# Designing a minibinder against the exposed sheet of an AsnC family regulator

The surface this minibinder covers is one face of a β-sheet, its open edge strand and the adjoining loops, with two helix-borne arginines close by. It belongs to an AsnC family transcriptional regulator from Nitrosopumilales, and the sequence may represent just one domain.

Target sequence: MAFVLLGCGDEVINEVVSELKTIDSVKEYVRLNSNWKIIIKLEGDIEQIREIIRWKIRKMENIESTLTLIEYMD

Starting binder, 84 residues: QLELASSPFTLKTALRYVRKIYGPIRNAIREARRARKGEPVRVSFTFFLIDENGRLVKLEVEIDNEDTPPIDIDVIIRKLEKSQ

Here is the predicted structure of the unmutated complex.
Amino acid sequence: MAFVLLGCGDEVINEVVSELKTIDSVKEYVRLNSNWKIIIKLEGDIEQIREIIRWKIRKMENIESTLTLIEYMD
Amino acid sequence: QLELASSPFTLKTALRYVRKIYGPIRNAIREARRARKGEPVRVSFTFFLIDENGRLVKLEVEIDNEDTPPIDIDVIIRKLEKSQ
Repeated sequence: MAFVLLGCGDEVINEVVSELKTIDSVKEYVRLNSNWKIIIKLEGDIEQIREIIRWKIRKMENIESTLTLIEYMD
Repeated sequence: QLELASSPFTLKTALRYVRKIYGPIRNAIREARRARKGEPVRVSFTFFLIDENGRLVKLEVEIDNEDTPPIDIDVIIRKLEKSQ
């Protein structure tokens, strides 16, 4: 399971959310009132999660920064 | 439909650890960008933390920085707590 903090401009948040909804592993998100605008939850196999972050999330033009927290649980 | 209805306890614990380390990480990213004349820098760290149940949690932190804004972890934690 992973959580990703997304840095983007206020004006593109809705566009970023729309793109995130196309990714099946993105199960939950919260808009934040902070310099980091969105936190998302990714569920699935850890290697699939790493590929989604690398090849889908970080390829979004409107995302300027990511902070990824990967949790290894039982 | 994507909504975070509640925060798991492990996320709050992870964010408290991120609060402790984020300043040094952010400084390291800024120094790396200066050395590379402002080119994008991807920085990856692996940390281990103990949750409140004594379980070992591996935290992999990766930052892809075109801009690395400051983070207000207390605001994020409060938002996650209020969504319960």

The binder's second strand pairs with that edge, hydrogen-bonding to the backbone of target Thr66, Thr68 and Ile70, while its two helices touch the sheet's face. All structures here are predicted, and each outcome reflects a computed assessment of the interface rather than a measurement. Each mutant is built on the current lead, the best design so far, and compared with it.

## 1. E66K and S83K

With E66K and S83K, the mutant scores above the starting design and becomes the current lead. Binder loop position 66 keeps its backbone bond to target Glu64, and the lysine adds hydrogen bonds to the backbone of target Arg58 and Ile63. Replacing an acid beside an acid plausibly helps too. Binder position 83 has no steady contact before or after, making E66K the likelier contributor.

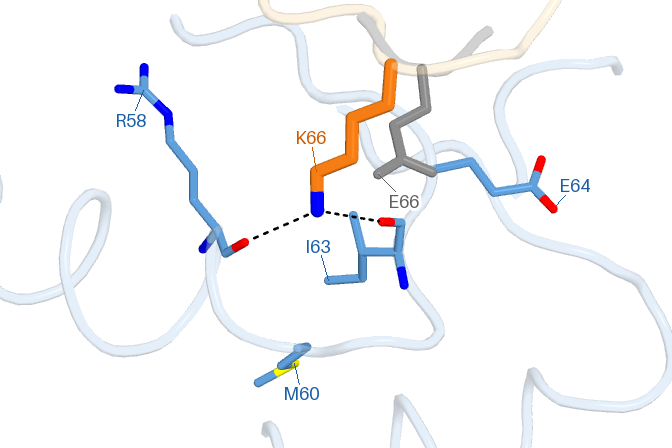
E66K near target Arg58, Ile63 and Glu64, with the old side chain gray, the new one orange and target residues blue. Each close-up shows one of several predicted models, with close polar atoms joined by dashes; the text goes by what most predictions agree on, which may be fewer bonds.

## 2. E60A and I73M

E60A with I73M scores below the current lead. On the pairing strand, binder Glu60 forms a salt bridge with target Arg50 and a hydrogen bond to target Tyr72. Alanine loses both, though it keeps the backbone bond to target Ile70. Binder Met73 gains contact with target Trp36 and the binder shifts, but this apparently does not compensate.

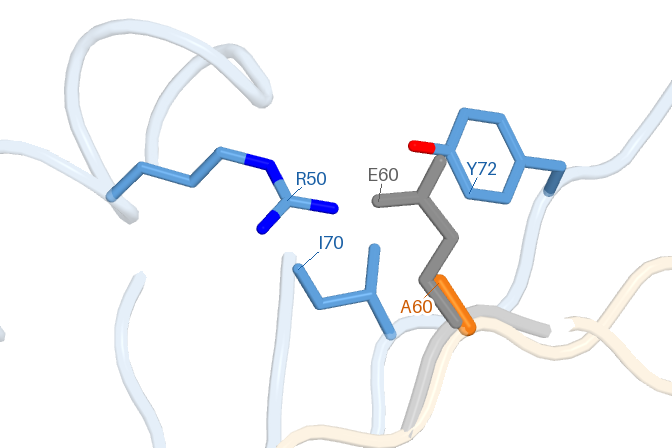
E60A with target Arg50, Ile70 and Tyr72.

## 3. E60W and K79R

The mutant carrying E60W and K79R lands below the current lead. Binder Trp60 rests against target Ile70 but loses all of the glutamate's polar contacts, including the backbone bond, and the binder moves. Neither lysine nor arginine at binder position 79 holds a contact here, so disrupted strand pairing is the more likely cause.

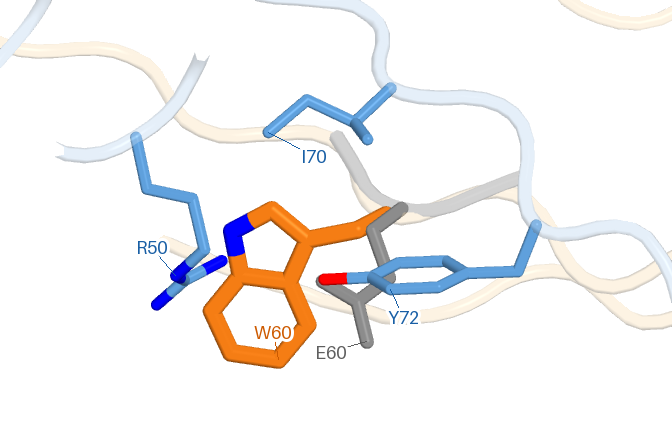
E60W beside target Arg50, Ile70 and Tyr72.

## 4. S7A, A14H and L56W

Together, S7A, A14H and L56W score below the current lead. Beforehand, binder Ser7 has no steady contact, while binder Ala14 and Leu56 only graze target Leu69 and Asp74, respectively. The mutant cannot be placed reliably on the target. Histidine might crowd the space between the first helix and the sheet, but that is conjecture.

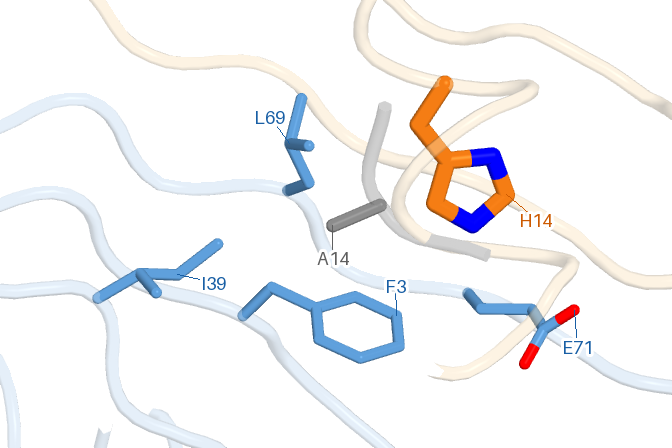
A14H, overlaid on the earlier design's pose, with target Phe3, Ile39, Leu69 and Glu71.

## 5. L2D, I21L and D64G

L2D, I21L and D64G put the mutant far below the current lead, with no trustworthy model of the complex. In the lead, binder Leu2 lies against target Glu28 and Tyr29, binder Asp64 pairs with target Arg58 and Thr66, and binder Ile21 has no steady contact. An aspartate near target Glu28 could be repelled, and glycine could loosen the pairing strand, but the effects cannot be separated.

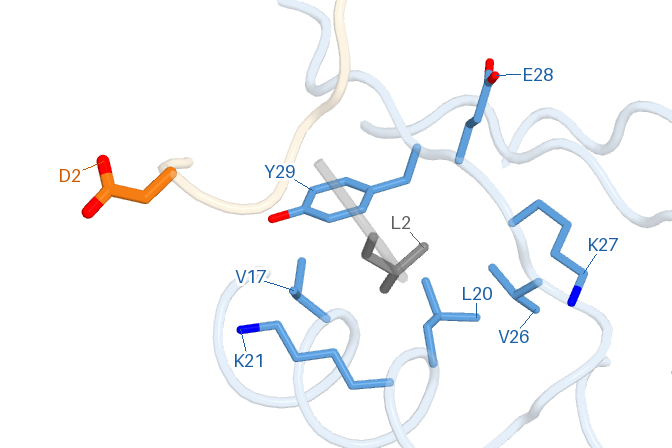
L2D, overlaid on the earlier design's pose, near target Lys21, Glu28 and Tyr29.

## 6. K58R, N65A and I71L

The combination of K58R, N65A and I71L scores above the current lead, and all three carry forward. On the pairing strand, binder Arg58 retains the lysine's contacts with target Tyr72, and binder Ala65 still touches target Ser65. In the following loop, Leu71 keeps target Trp36 and also reaches target Leu67. Broader hydrophobic packing may explain the gain, though no mutation is tested alone.

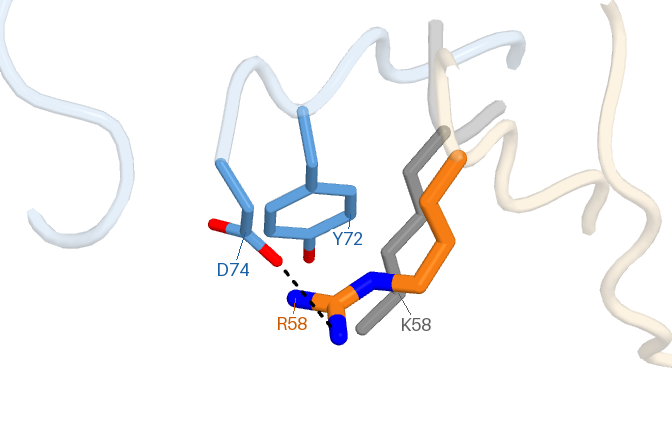
K58R with target Tyr72 and Asp74.

## 7. L11N, I63W and D72L

Introducing L11N, I63W and D72L gives a score below the current lead. In the binder's first helix, Asn11 gives up the leucine's contact with target Phe3. Binder Leu72 touches target Asn35 but lacks the aspartate's hydrogen bond to its backbone. Binder Trp63 keeps target Leu67 and adds Trp36, while binder Pro69 loses its contacts, perhaps displaced by the large ring.

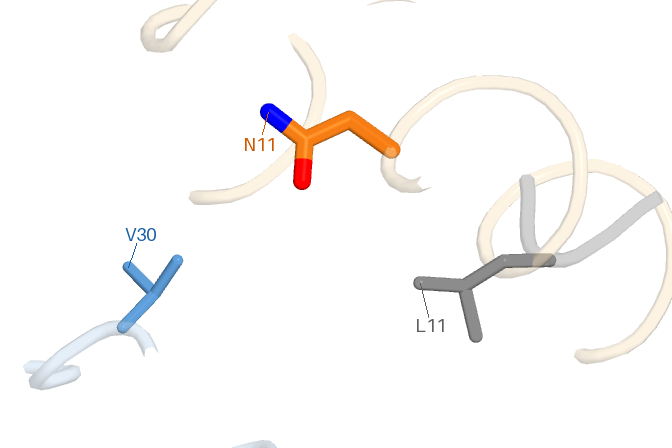
L11N near target Val30, with the old binder overlaid on the new pose.

## 8. Y22L, R55K and D64T

Y22L, R55K and D64T score about level with the current lead and are not kept. Binder Thr64 trades the salt bridge to target Arg58 for an extra hydrogen bond to target Thr66, preserving the backbone pairing. Binder Lys55 settles against target Asp74, and position 22 loses a marginal contact with target Trp36. The salt bridge seems replaceable, at least in this combination.

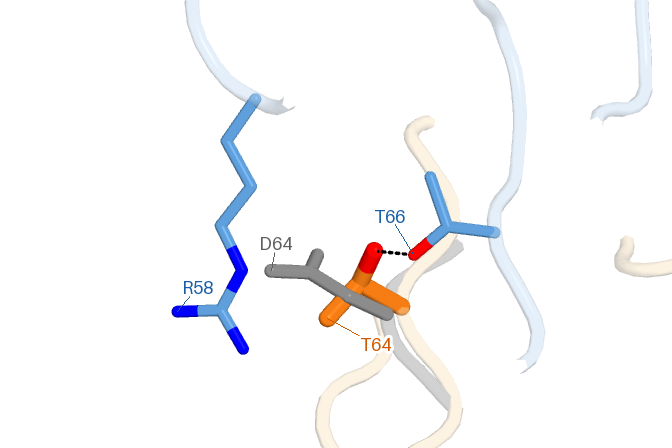
D64T with target Arg58 and Thr66.

## 9. E60M and I63R

With E60M and I63R, the score falls far below the current lead, and no reliable binding arrangement emerges. Methionine cannot reproduce binder Glu60's salt bridge to target Arg50. Arginine brings a charge to where binder Ile63 meets the nonpolar target Leu67. Either change could undermine the pairing strand.

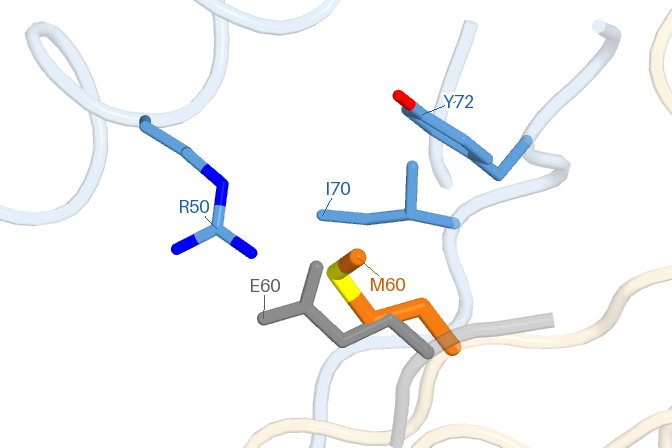
E60M with target Arg50, Ile70 and Tyr72.

## 10. V61T and E62D

V61T plus E62D scores below the current lead. Binder position 61 still touches target Leu69, and binder Asp62 keeps the backbone bond to target Thr68 while gaining a salt bridge to target Arg58. The contacts do not explain the drop. Possibly threonine is too polar for its neighbor, or aspartate's low preference for strands matters.

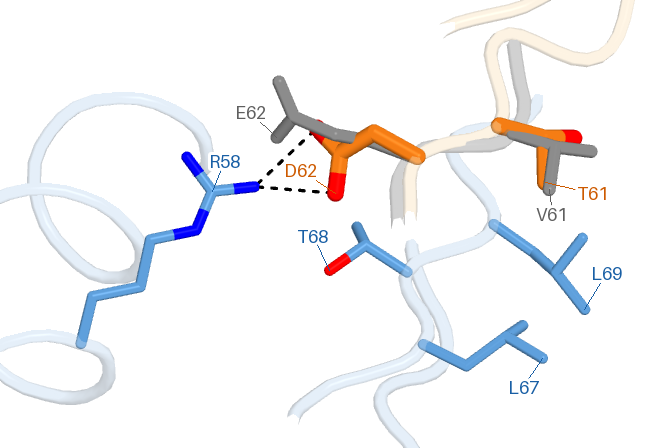
E62D and V61T with target Arg58, Leu67, Thr68 and Leu69.

## 11. L59H and P70L

L59H and P70L leave the score essentially unchanged, so the current lead stays. On the pairing strand, binder His59 adds a hydrogen bond to target Glu71 and contact with target Leu69. In the loop, binder Leu70 only brushes target Asn35 and Trp36, where proline provides packing and a backbone hydrogen bond. The binder shifts, and gains and losses may cancel.

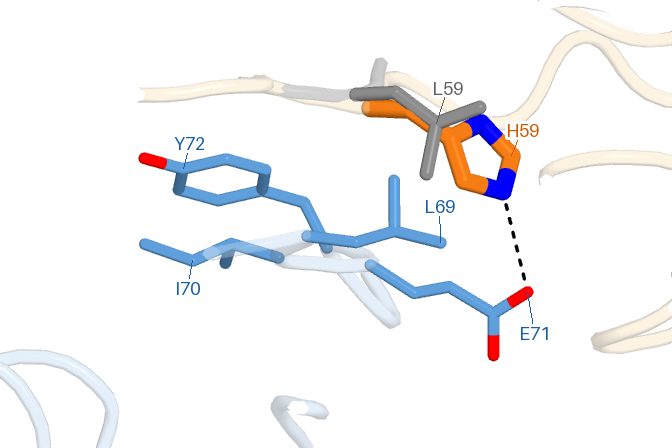
L59H with target Leu69, Ile70, Glu71 and Tyr72.

## 12. E62I and I76L

The E62I and I76L mutant scores above the current lead and replaces it. Binder Ile62 makes the same backbone bond to target Thr68 as the glutamate, and its β-branched side chain may steady the strand. In the binder's second helix, Leu76 keeps target Leu32 and exchanges target Leu5 for Trp36. Either mutation could be responsible.

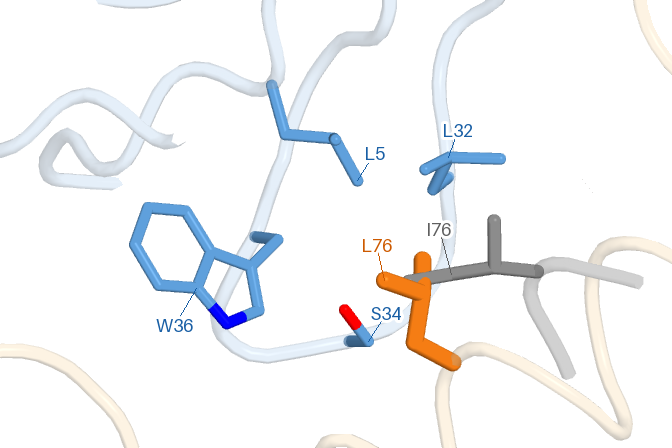
I76L among target Leu5, Leu32, Ser34 and Trp36.

## 13. Q1M, I62L and K66R

Q1M, I62L and K66R come in below the current lead. Binder position 1 still only grazes target Lys21, and binder Leu62 keeps its backbone bond to target Thr68 while adding packing there. Binder Arg66 bonds to the backbone of target Met60 and Glu61, where lysine reaches Glu61 and Ile63. These small differences offer no clear explanation, though losing β-branching at position 62 may contribute.

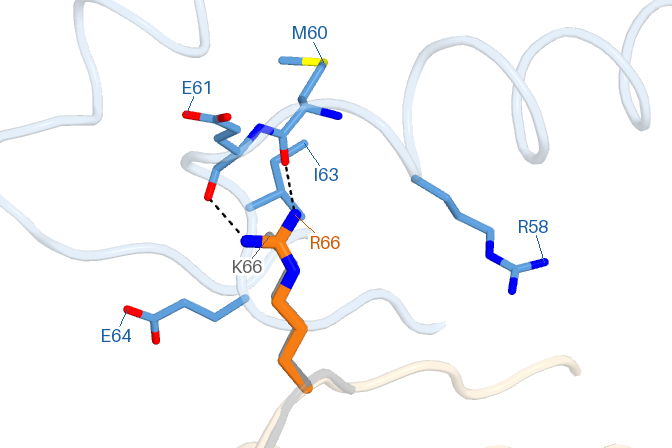
K66R with target Met60, Glu61, Ile63 and Glu64.

## 14. L2N, K79S and Q84L

L2N, K79S and Q84L lift the score above the current lead, and all are kept. In the binder's second helix, Ser79 maintains contact with target Asn33 and adds a hydrogen bond to its backbone, while binder Val75 now meets target Ser34. Binder Asn2 loses the leucine's contact with target Lys21, and position 84 has no steady partner either way. A closer fit to this target loop is a plausible reason.

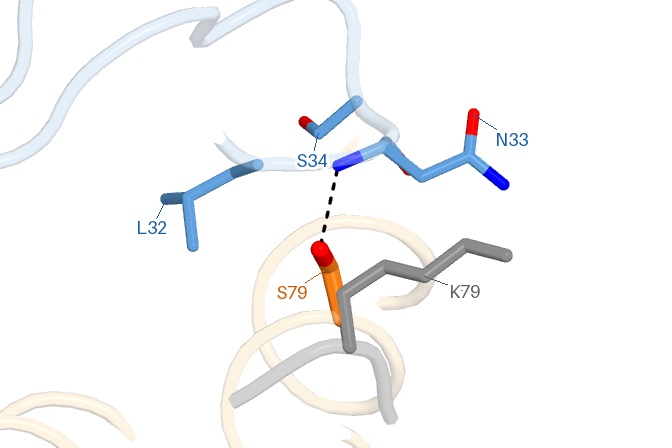
K79S with target Leu32, Asn33 and Ser34.

## 15. Q1S and K20Q

Q1S with K20Q scores on a par with the current lead and is not adopted. Neither binder position, at the N-terminus or in the first helix, contacts the target steadily before or after. Binder Asn2 and Glu3 gain backbone hydrogen bonds to target Tyr29, without evident benefit.

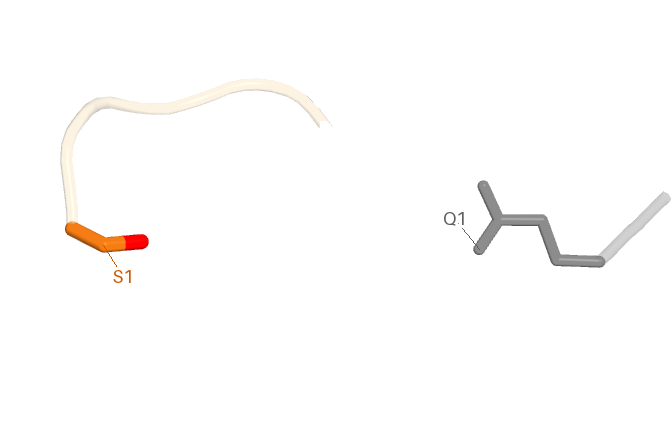
Q1S, with the old binder overlaid on the new pose and no target residue near enough to draw.

## 16. I62R, I63A and D64S

The mutant with I62R, I63A and D64S scores far below the current lead. Binder Arg62 puts a positive charge near target Arg50 and Arg58, Ala63 loses most of the contact with target Leu67, and Ser64 gives up the salt bridge to target Arg58. The backbone bonds to target Thr66 and Thr68 survive, which suggests that strand pairing alone is insufficient.

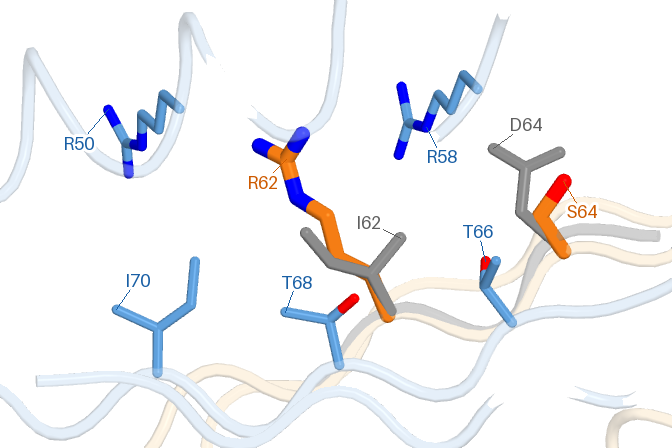
I62R and D64S with target Arg50, Arg58, Thr66 and Thr68.

## The final design

The best design overall is mutant 14, which scores far above the start and has a confidently predicted interface. It carries L2N, K58R, E62I, N65A, E66K, I71L, I76L, K79S, S83K and Q84L.

Final sequence: QNELASSPFTLKTALRYVRKIYGPIRNAIREARRARKGEPVRVSFTFFLIDENGRLVRLEVIIDAKDTPPLDIDVLIRSLEKKL

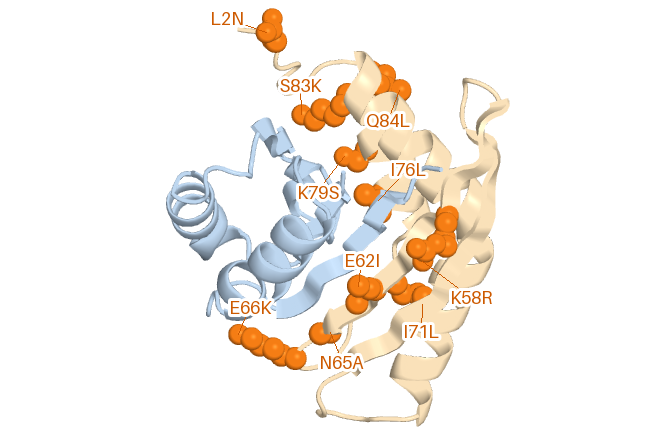
The whole final complex, with the target pale blue, the binder pale orange and side chains that differ from the start as orange spheres.

## What this target wants from a binder

The predictions favor continuous pairing between binder positions 58 to 66 and the target edge from Tyr72 back to Glu64. Because mutations come in groups, individual preferences remain inferences.

On the side facing target Arg50 and Arg58, they favor glutamate at binder position 60, where every replacement appears in a lower-scoring mutant. Binder position 62 does best with isoleucine, and 64 suits aspartate or apparently threonine. At binder position 66, lysine is favored for reaching the target backbone.

On the other side, they favor medium-sized nonpolar residues, with binder Val61 against target Leu69 and binder Ile63 against target Leu67. In the final model, binder Leu76 extends this patch to target Leu5 and Trp36, and the first helix covers target Phe3. Binder Asp72 and Ser79 supply short polar side chains for the target loop from Asn33 to Asn35.

The predictions argue against positive charge at binder position 62, against a tiny, bulky or charged residue at 63, and probably against glycine in the pairing strand. Extra contacts alone do not reliably improve predicted binding: the favored designs add them while preserving the paired strand and the side-chain chemistry on both its faces.